Nanobody design against a DUF6566 domain-containing protein

The starting design is a 124-residue nanobody (VHH) directed at a DUF6566 domain-containing protein from Candidatus Spechtbacteria. The target sequence may cover just one domain.

Target sequence: MSQQITYRGYKIETKVYQDKDTGKWVPRVAISALDEARNFEETPVTWEEEFDTQEEAENFALDGIEFYIDEKF

Starting nanobody: EVQLVESGGGLVRAGGSLRLSCAASLRPSLLRLLEVGWFRQDPGKEREFVAAIRWRSGTTSYPDSVKGRFTISKDNARNAVYLQMNNLKPEDTAVYYCAVWFPLFSPLEDLDYWGQGTQVTVSS

Every structure and binding outcome here is computed, with no experimental measurement behind it. Numbering runs sequentially along each chain, not by an antibody scheme.

The nanobody spans a target helix and the neighboring strand. Its CDR1 rests on helix residues F60, D63, G64 and F67, while CDR2 offers two arginines to the acidic loop at target E48 and E49. CDR3 makes hydrogen bonds along the target backbone from P44 to E48, covers V45, W47 and Y68, and reaches E71 and K72.

Each step alters the template, meaning the best design so far. Changes always refer to nanobody residues.

Step 1. Following L30H and L34F in CDR1, the target is predicted to be bound better than by the starting template. Both leucines touch target F67, and so do their replacements. Rings may suit this aromatic surface better, though neither change is tested alone. CDR3 gives up packing from L104 to target V45 and from F105 to target E48. Both changes enter the template.

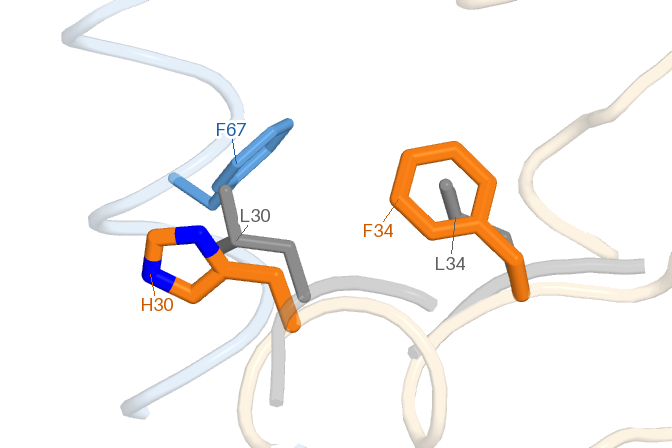
L30H and L34F beside target F67, with old side chains in gray, new ones in orange and target residues in blue. In every panel, a dashed line is a polar contact in that particular model; some don't hold up in repeat predictions, and the text doesn't count them.

Step 2. For P103V and L108F in CDR3, the predicted effect on binding is about null. P103 lies against target W47 and E48 and shares a backbone hydrogen bond with E48, whereas valine only grazes that stretch. F108 keeps the leucine's contacts with target T43, V45 and Y68 and extends to I31, F40 and F73. Fuller hydrophobic packing may offset the lost bond. The template stays.

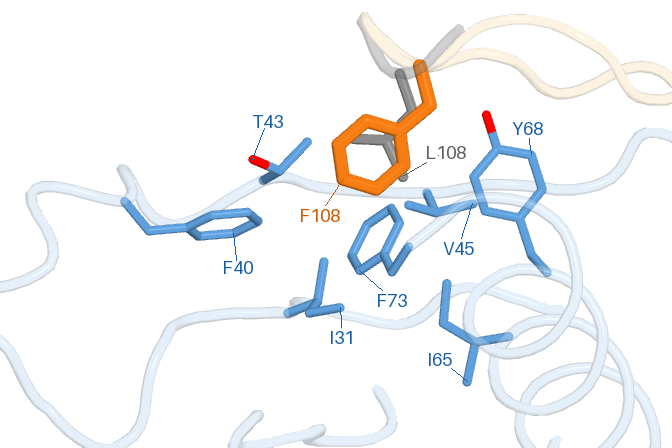
L108F among target I31, F40, T43, V45, Y68 and F73.

Step 3. With L26E, S57Q, L111Y and Y113M, the nanobody is predicted to bind far more loosely than the template. No reliable pose emerges. In the template, L26 touches target F67, S57 brushes E49, L111 sits among F67, Y68 and K72, and Y113 hydrogen-bonds to E71. A charge beside F67, crowding at 111 or the missing hydroxyl could each contribute. None is kept.

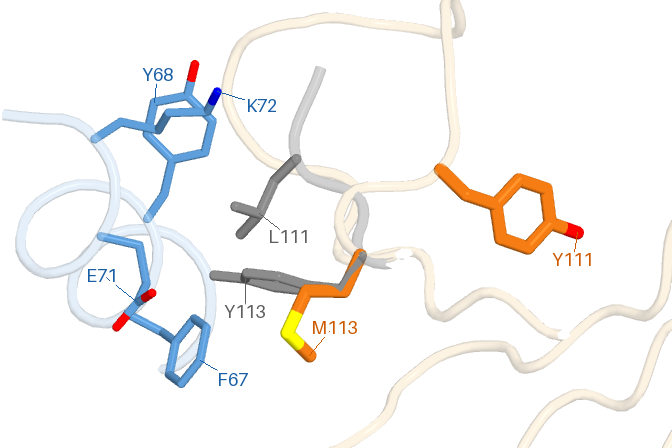
L111Y and Y113M laid onto the earlier pose, with target F67, Y68, E71 and K72.

Step 4. The computed outcome for R32V and F34I in CDR1 is a large loss against the template. The complex cannot be placed with confidence. Valine cannot reproduce the salt bridge from R32 to target D63, and isoleucine removes a ring from target F67. Either could matter, and both are dropped.

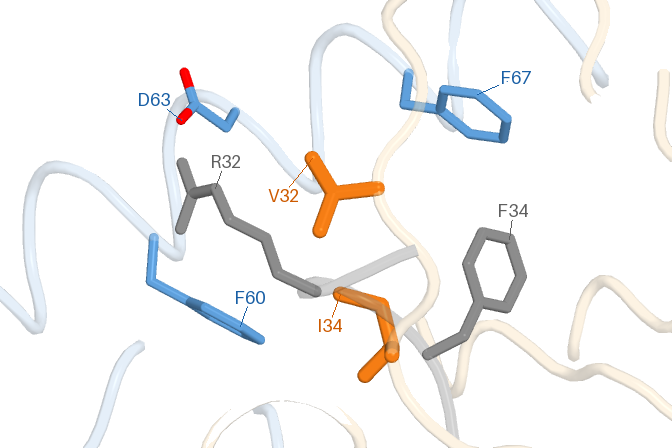
R32V and F34I laid onto the earlier pose, with target F60, D63 and F67.

Step 5. After S57K and Y113A, the target is expected to be bound far worse than by the template. The binding position becomes uncertain. CDR2 residue S57 has only a glancing contact with target E49, where lysine might seem a good charge match. Alanine at 113 removes the CDR3 hydrogen bond to target E71, a plausible but unisolated cause. The template is unchanged.

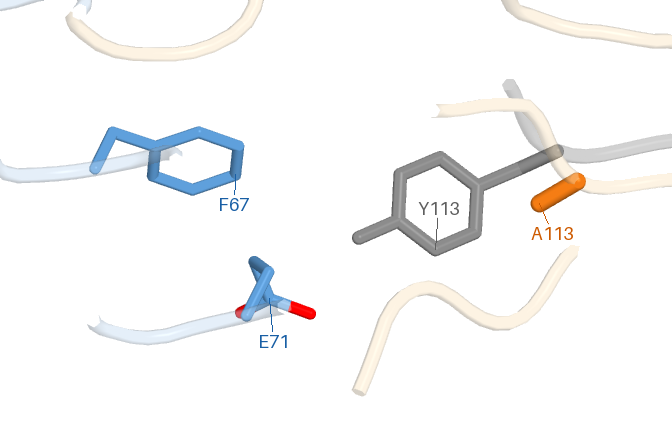
Y113A near target F67 and E71.

Step 6. H30V and L111Y have a strongly unfavorable predicted effect on binding. The model settles on no dependable arrangement. Both original residues touch target F67, and L111 also meets Y68 and K72. L111Y appears in step 3 too, suggesting that tyrosine fits poorly here, although losing the histidine ring may add to the damage. Neither is carried forward.

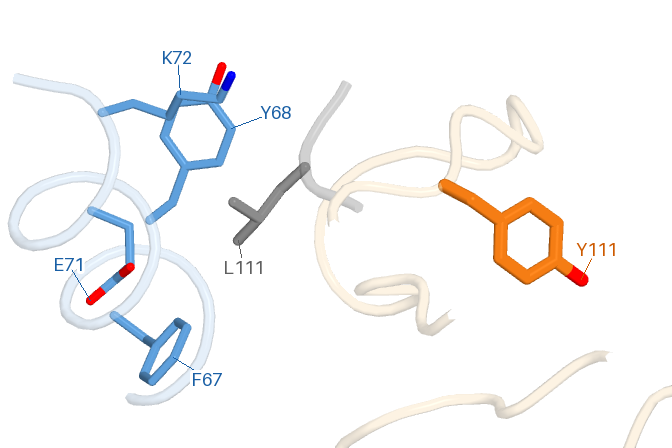
L111Y laid onto the earlier pose, with target F67, Y68, E71 and K72.

Step 7. With R32Y and F105S, the nanobody is predicted to bind more tightly than the template. In CDR1, Y32 trades the salt bridge with target D63 for a hydrogen bond and lies against F60 and D63. In CDR3, S105 keeps the backbone hydrogen bond to target T46, which evidently needs no large side chain. Nanobody R54 loses its salt bridge and packing with target E48. The credit cannot be divided, and both changes join the template.

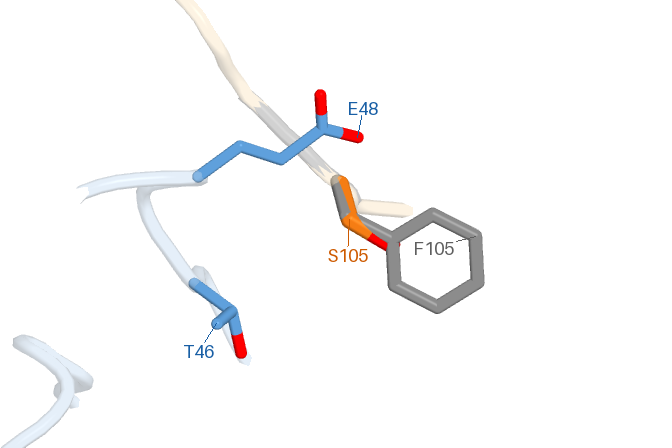
F105S beside target T46 and E48.

Step 8. For F102T, P103Y, S106K and P107M, the modelled binding outcome is a large loss against the new template. No trustworthy pose remains. F102 covers target W47, G64, F67 and Y68, P103 and S106 hydrogen-bond to the backbone of E48 and P44, and P107 rests on T43 and P44. Replacing both prolines may loosen the CDR3 shape that aligns these contacts. All are discarded.

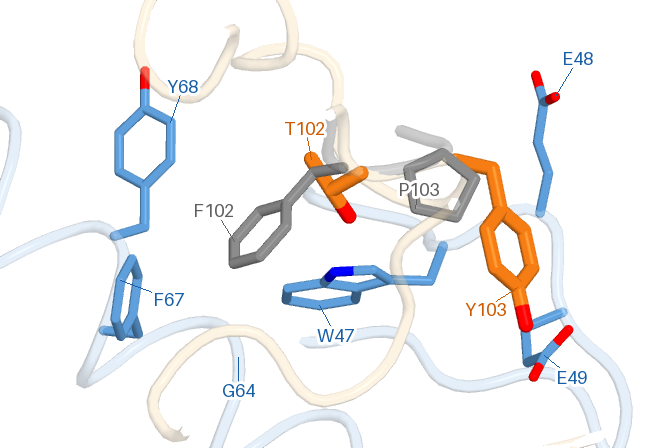
P103Y and F102T laid onto the earlier pose, with target W47, E48, F67 and Y68.

Step 9. Following R54L, S106H, E109L and L111F, predicted binding is far worse than the template's. The model offers no clear placement. In the template, R54 and S106 hydrogen-bond to the target backbone at E48 and P44, and E109 forms a salt bridge with K72. Leucine side chains can supply neither kind of bond, and rings at 106 and 111 add bulk where space may be short. The template stands.

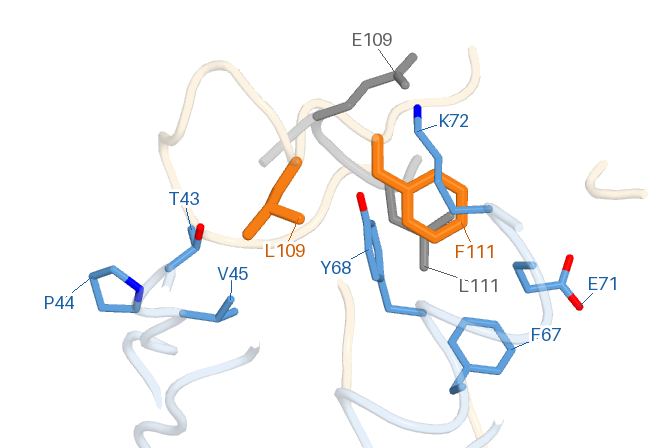
L111F and E109L with target F67, Y68, E71 and K72.

Step 10. The computed effect of R54Y, R56K, S106A and E109F on binding is strongly unfavorable. The pose is unresolved. In the template, R56 pairs with target E49, hydrogen-bonds to the E50 backbone and lies on F51. Lysine keeps its charge but lacks its flat, bond-donating tip. The other changes replace side chains that bond to target E48, P44 and K72, so no single cause stands out. None is adopted.

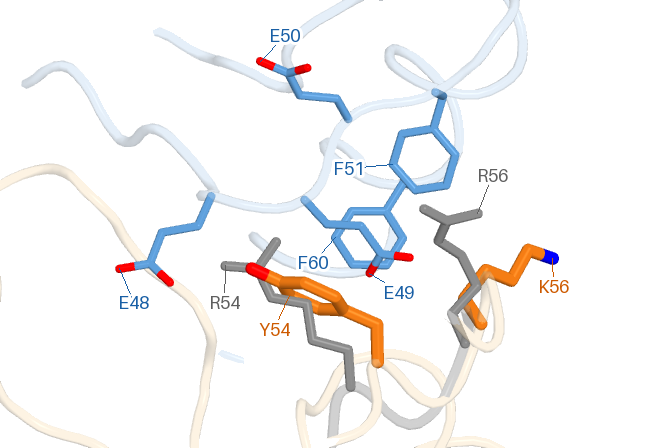
R56K and R54Y with target E48, E49, E50 and F51.

Step 11. Carrying F102R, S105T, E109D and Y113F in CDR3, the nanobody is expected to bind far more loosely than the template. No convincing complex forms in the model. Arginine would bring a charge into the hydrophobic patch around target W47, F67 and Y68. The milder changes add a branch beside target T46, shorten the reach toward K72 and remove the hydroxyl that meets E71. All are set aside.

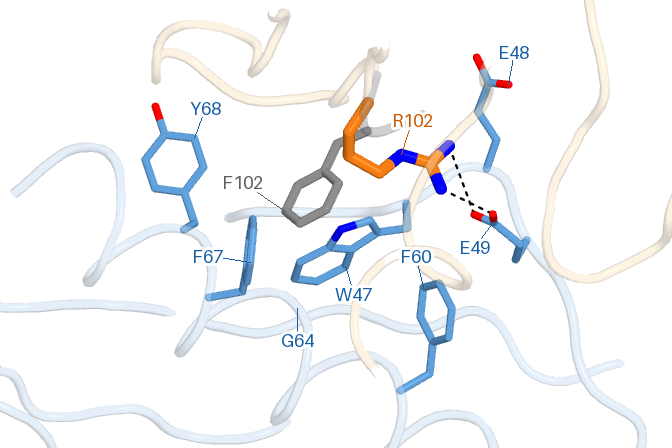
F102R among target W47, F60, G64, F67 and Y68.

Step 12. The predicted outcome for Y32H, F34Y, R54Y and R56G is a large loss relative to the template. The nanobody has no well-defined position. The CDR1 changes alter the rings facing target F60, D63 and F67. The CDR2 changes remove both positive charges facing the E48 to E50 loop, which may be the larger cost on such an acidic surface. The template is retained.

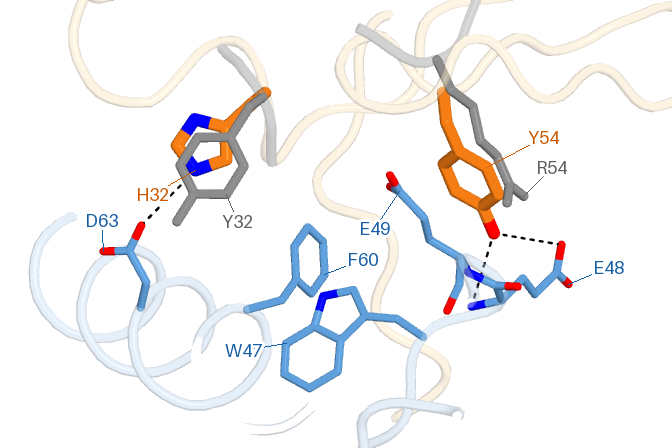
R54Y and Y32H with target E48, E49, F60 and D63.

Step 13. After R54G and E109D, the target is predicted to be bound far worse than by the template. Glycine loses the hydrogen bond from R54 to the target E48 backbone and makes no lasting contact. D109 keeps its backbone hydrogen bond to target Y68 but neither touches nor pairs with K72, probably because it is too short. Nanobody F102 also leaves target Y68. Neither change is kept.

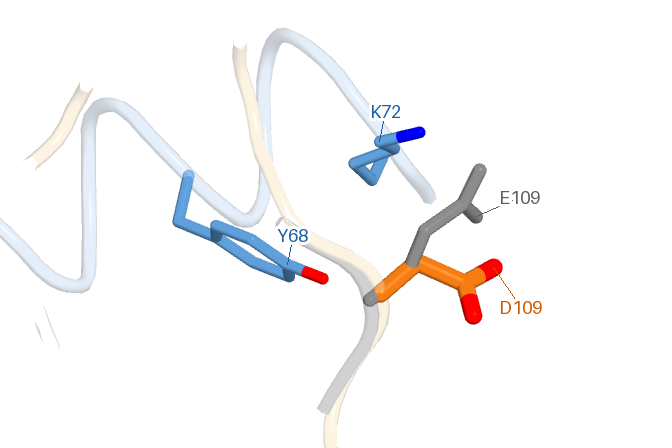
E109D near target Y68 and K72.

Step 14. For L33F and D110G, the modelled effect on binding is strongly unfavorable. L33 nestles against target F60, D63, G64 and F67, while phenylalanine loses F67. Nanobody Y32 also loses its hydrogen bond to target D63, and F102 comes away from W47 and G64. G110 preserves the backbone hydrogen bond to target K72, so the likelier problem is a bulky ring at 33 displacing its neighbors. The template stays.

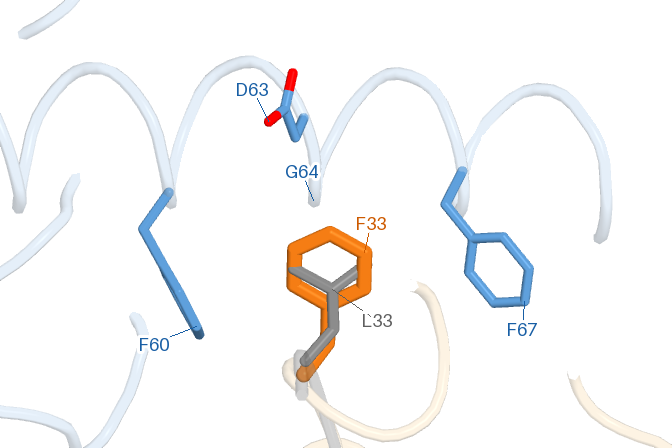
L33F against target F60, D63, G64 and F67.

Step 15. With R56Y and L108V, the nanobody is predicted to hold the target far more loosely than the template does. Y56 still lies on target F51 but loses the E49 salt bridge and the E50 backbone bond. V108 keeps target V45 and Y68 but falls short of T43. Nanobody R54 exchanges its backbone bond to target E48 for a salt bridge, apparently too little compensation. Both changes are dropped.

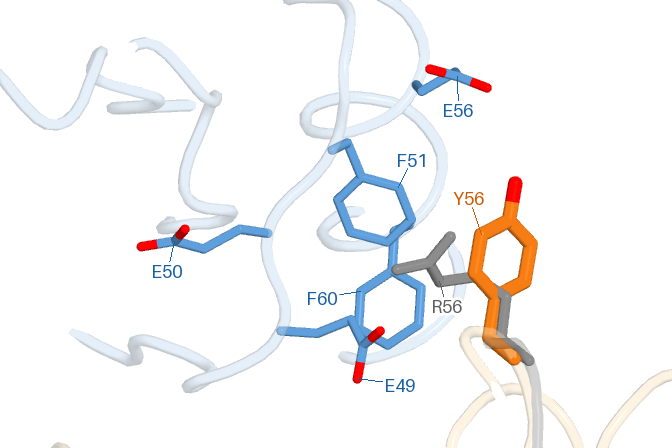
R56Y with target E49, E50, F51 and F60.

Step 16. Against the template, the computed outcome for Y32D and L111F is a large loss. No credible pose is found. Aspartate would put a negative charge beside target D63, replacing a hydrogen bond with likely repulsion. Phenylalanine again puts a ring where L111 fits among target F67, Y68 and K72. Either could be responsible, and neither is retained.

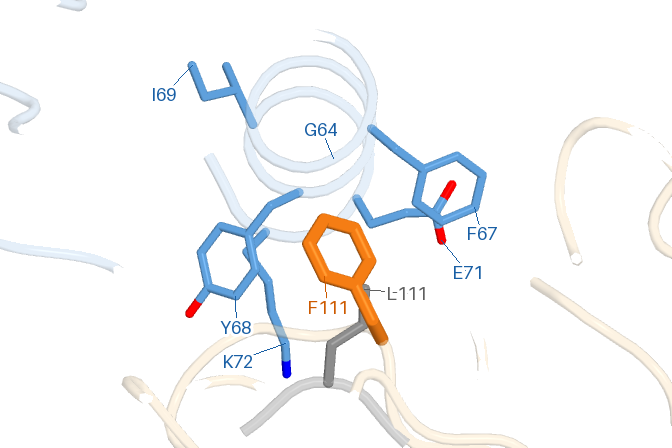
L111F laid onto the earlier pose, with target F67, Y68, E71 and K72.

Step 17. Following Y32R, S57T, F102L and D110G, the target is predicted to be bound better than by the template. The restored R32 touches target F60 without its original D63 salt bridge, and T57 just brushes E49. L102 keeps only target Y68 from the phenylalanine's broad patch. G110 holds the backbone bond to target K72, and nanobody L111 gains contact with E71. These contacts do not explain the gain, though shedding an aspartate may help against an acidic target. All the changes enter the template, which also points to L33F as the main problem in step 14.

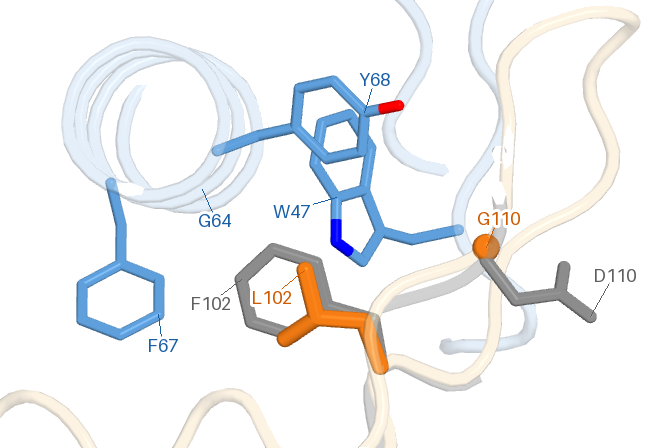
F102L and D110G with target W47, G64, F67 and Y68.

Step 18. L104N and S105Y in CDR3 have a strongly unfavorable computed effect on binding. Leucine sits among target V45, W47 and Y68, while asparagine loses Y68 and brings a polar group to a hydrophobic site. Y105 keeps the backbone bond to target T46 and adds contact with E48, but nanobody R54 loses its E48 hydrogen bond and L108 leaves target V45. Since the start accommodates phenylalanine at 105, L104N is the likelier cause. The template is unchanged.

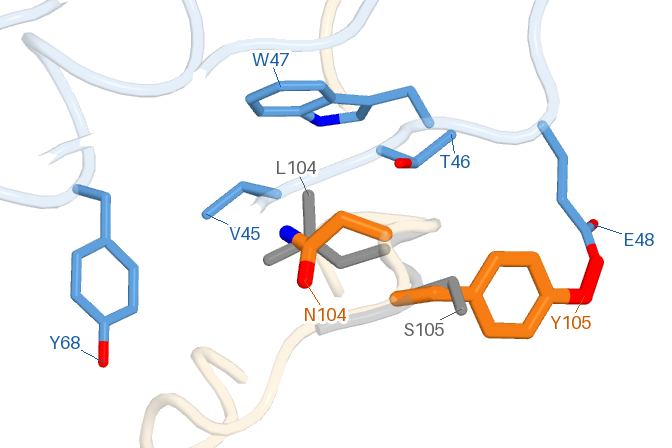
L104N and S105Y with target V45, T46, W47, E48 and Y68.

Step 19. With E109Q and G110L, the nanobody is predicted to bind about as well as the template. Q109 loses the salt bridge to target K72 but still lies against it and keeps the backbone bond to Y68. L110 maintains the backbone bond to K72. A long polar side chain may thus matter more at 109 than its charge. The template stays.

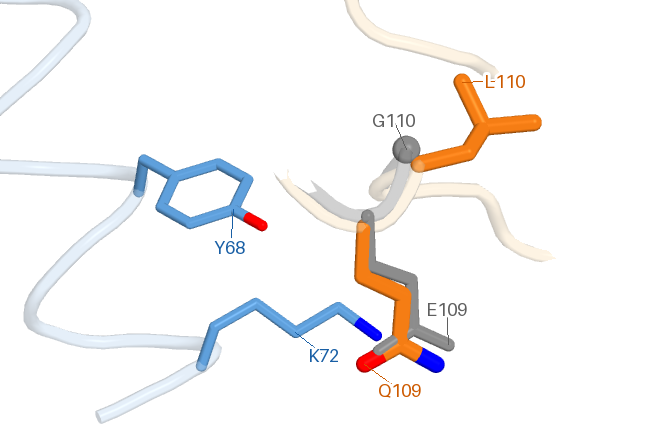
E109Q and G110L beside target Y68 and K72.

The best design overall comes from step 17. It differs from the start by L30H, L34F, S57T, F102L, F105S and D110G, with position 32 back at arginine. Its predicted binding is far better than the start's, and its interface is modelled with confidence.

Final nanobody: EVQLVESGGGLVRAGGSLRLSCAASLRPSHLRLFEVGWFRQDPGKEREFVAAIRWRTGTTSYPDSVKGRFTISKDNARNAVYLQMNNLKPEDTAVYYCAVWLPLSSPLEGLDYWGQGTQVTVSS

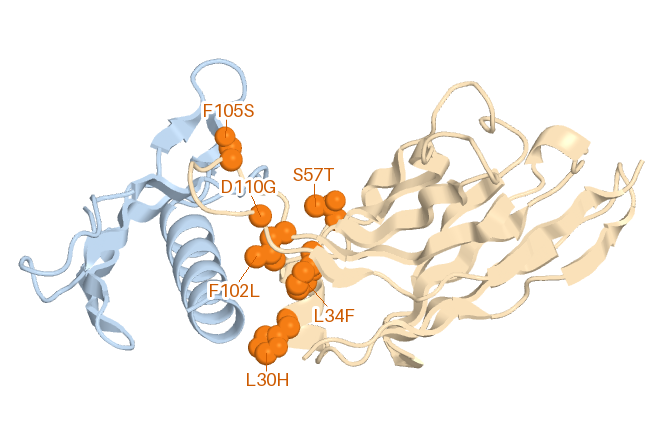
The final complex, with the target in pale blue, the nanobody in pale orange and side chains that differ from the start as orange spheres.

What this target wants must be inferred from changes made in groups. On the helix, the predictions favor nanobody H30 and F34 against target F67, with L26 alongside, leucine at 33, and arginine or tyrosine at 32 near F60 and D63. At the acidic loop, they favor keeping both R54 and R56.

In CDR3, the predictions favor leucines at 102, 104, 108 and 111 around target Y68, with apparent room for phenylalanine at 108. They also favor preserving the hydrogen bonds from P103, S105 and S106 to the target backbone, with P107 beside them. Toward target E71 and K72, they favor Y113 and glutamate or glutamine at 109. Position 110 bonds through its backbone and accepts varied side chains.

The changes to avoid, each seen only in designs predicted to bind far worse, are a ring at 33 or 111, an acid at 32, a polar or charged residue at 102 or 104, a shorter side chain at 108, aspartate or a hydrophobic residue at 109, and any tested replacement of R54, R56, S106 or Y113.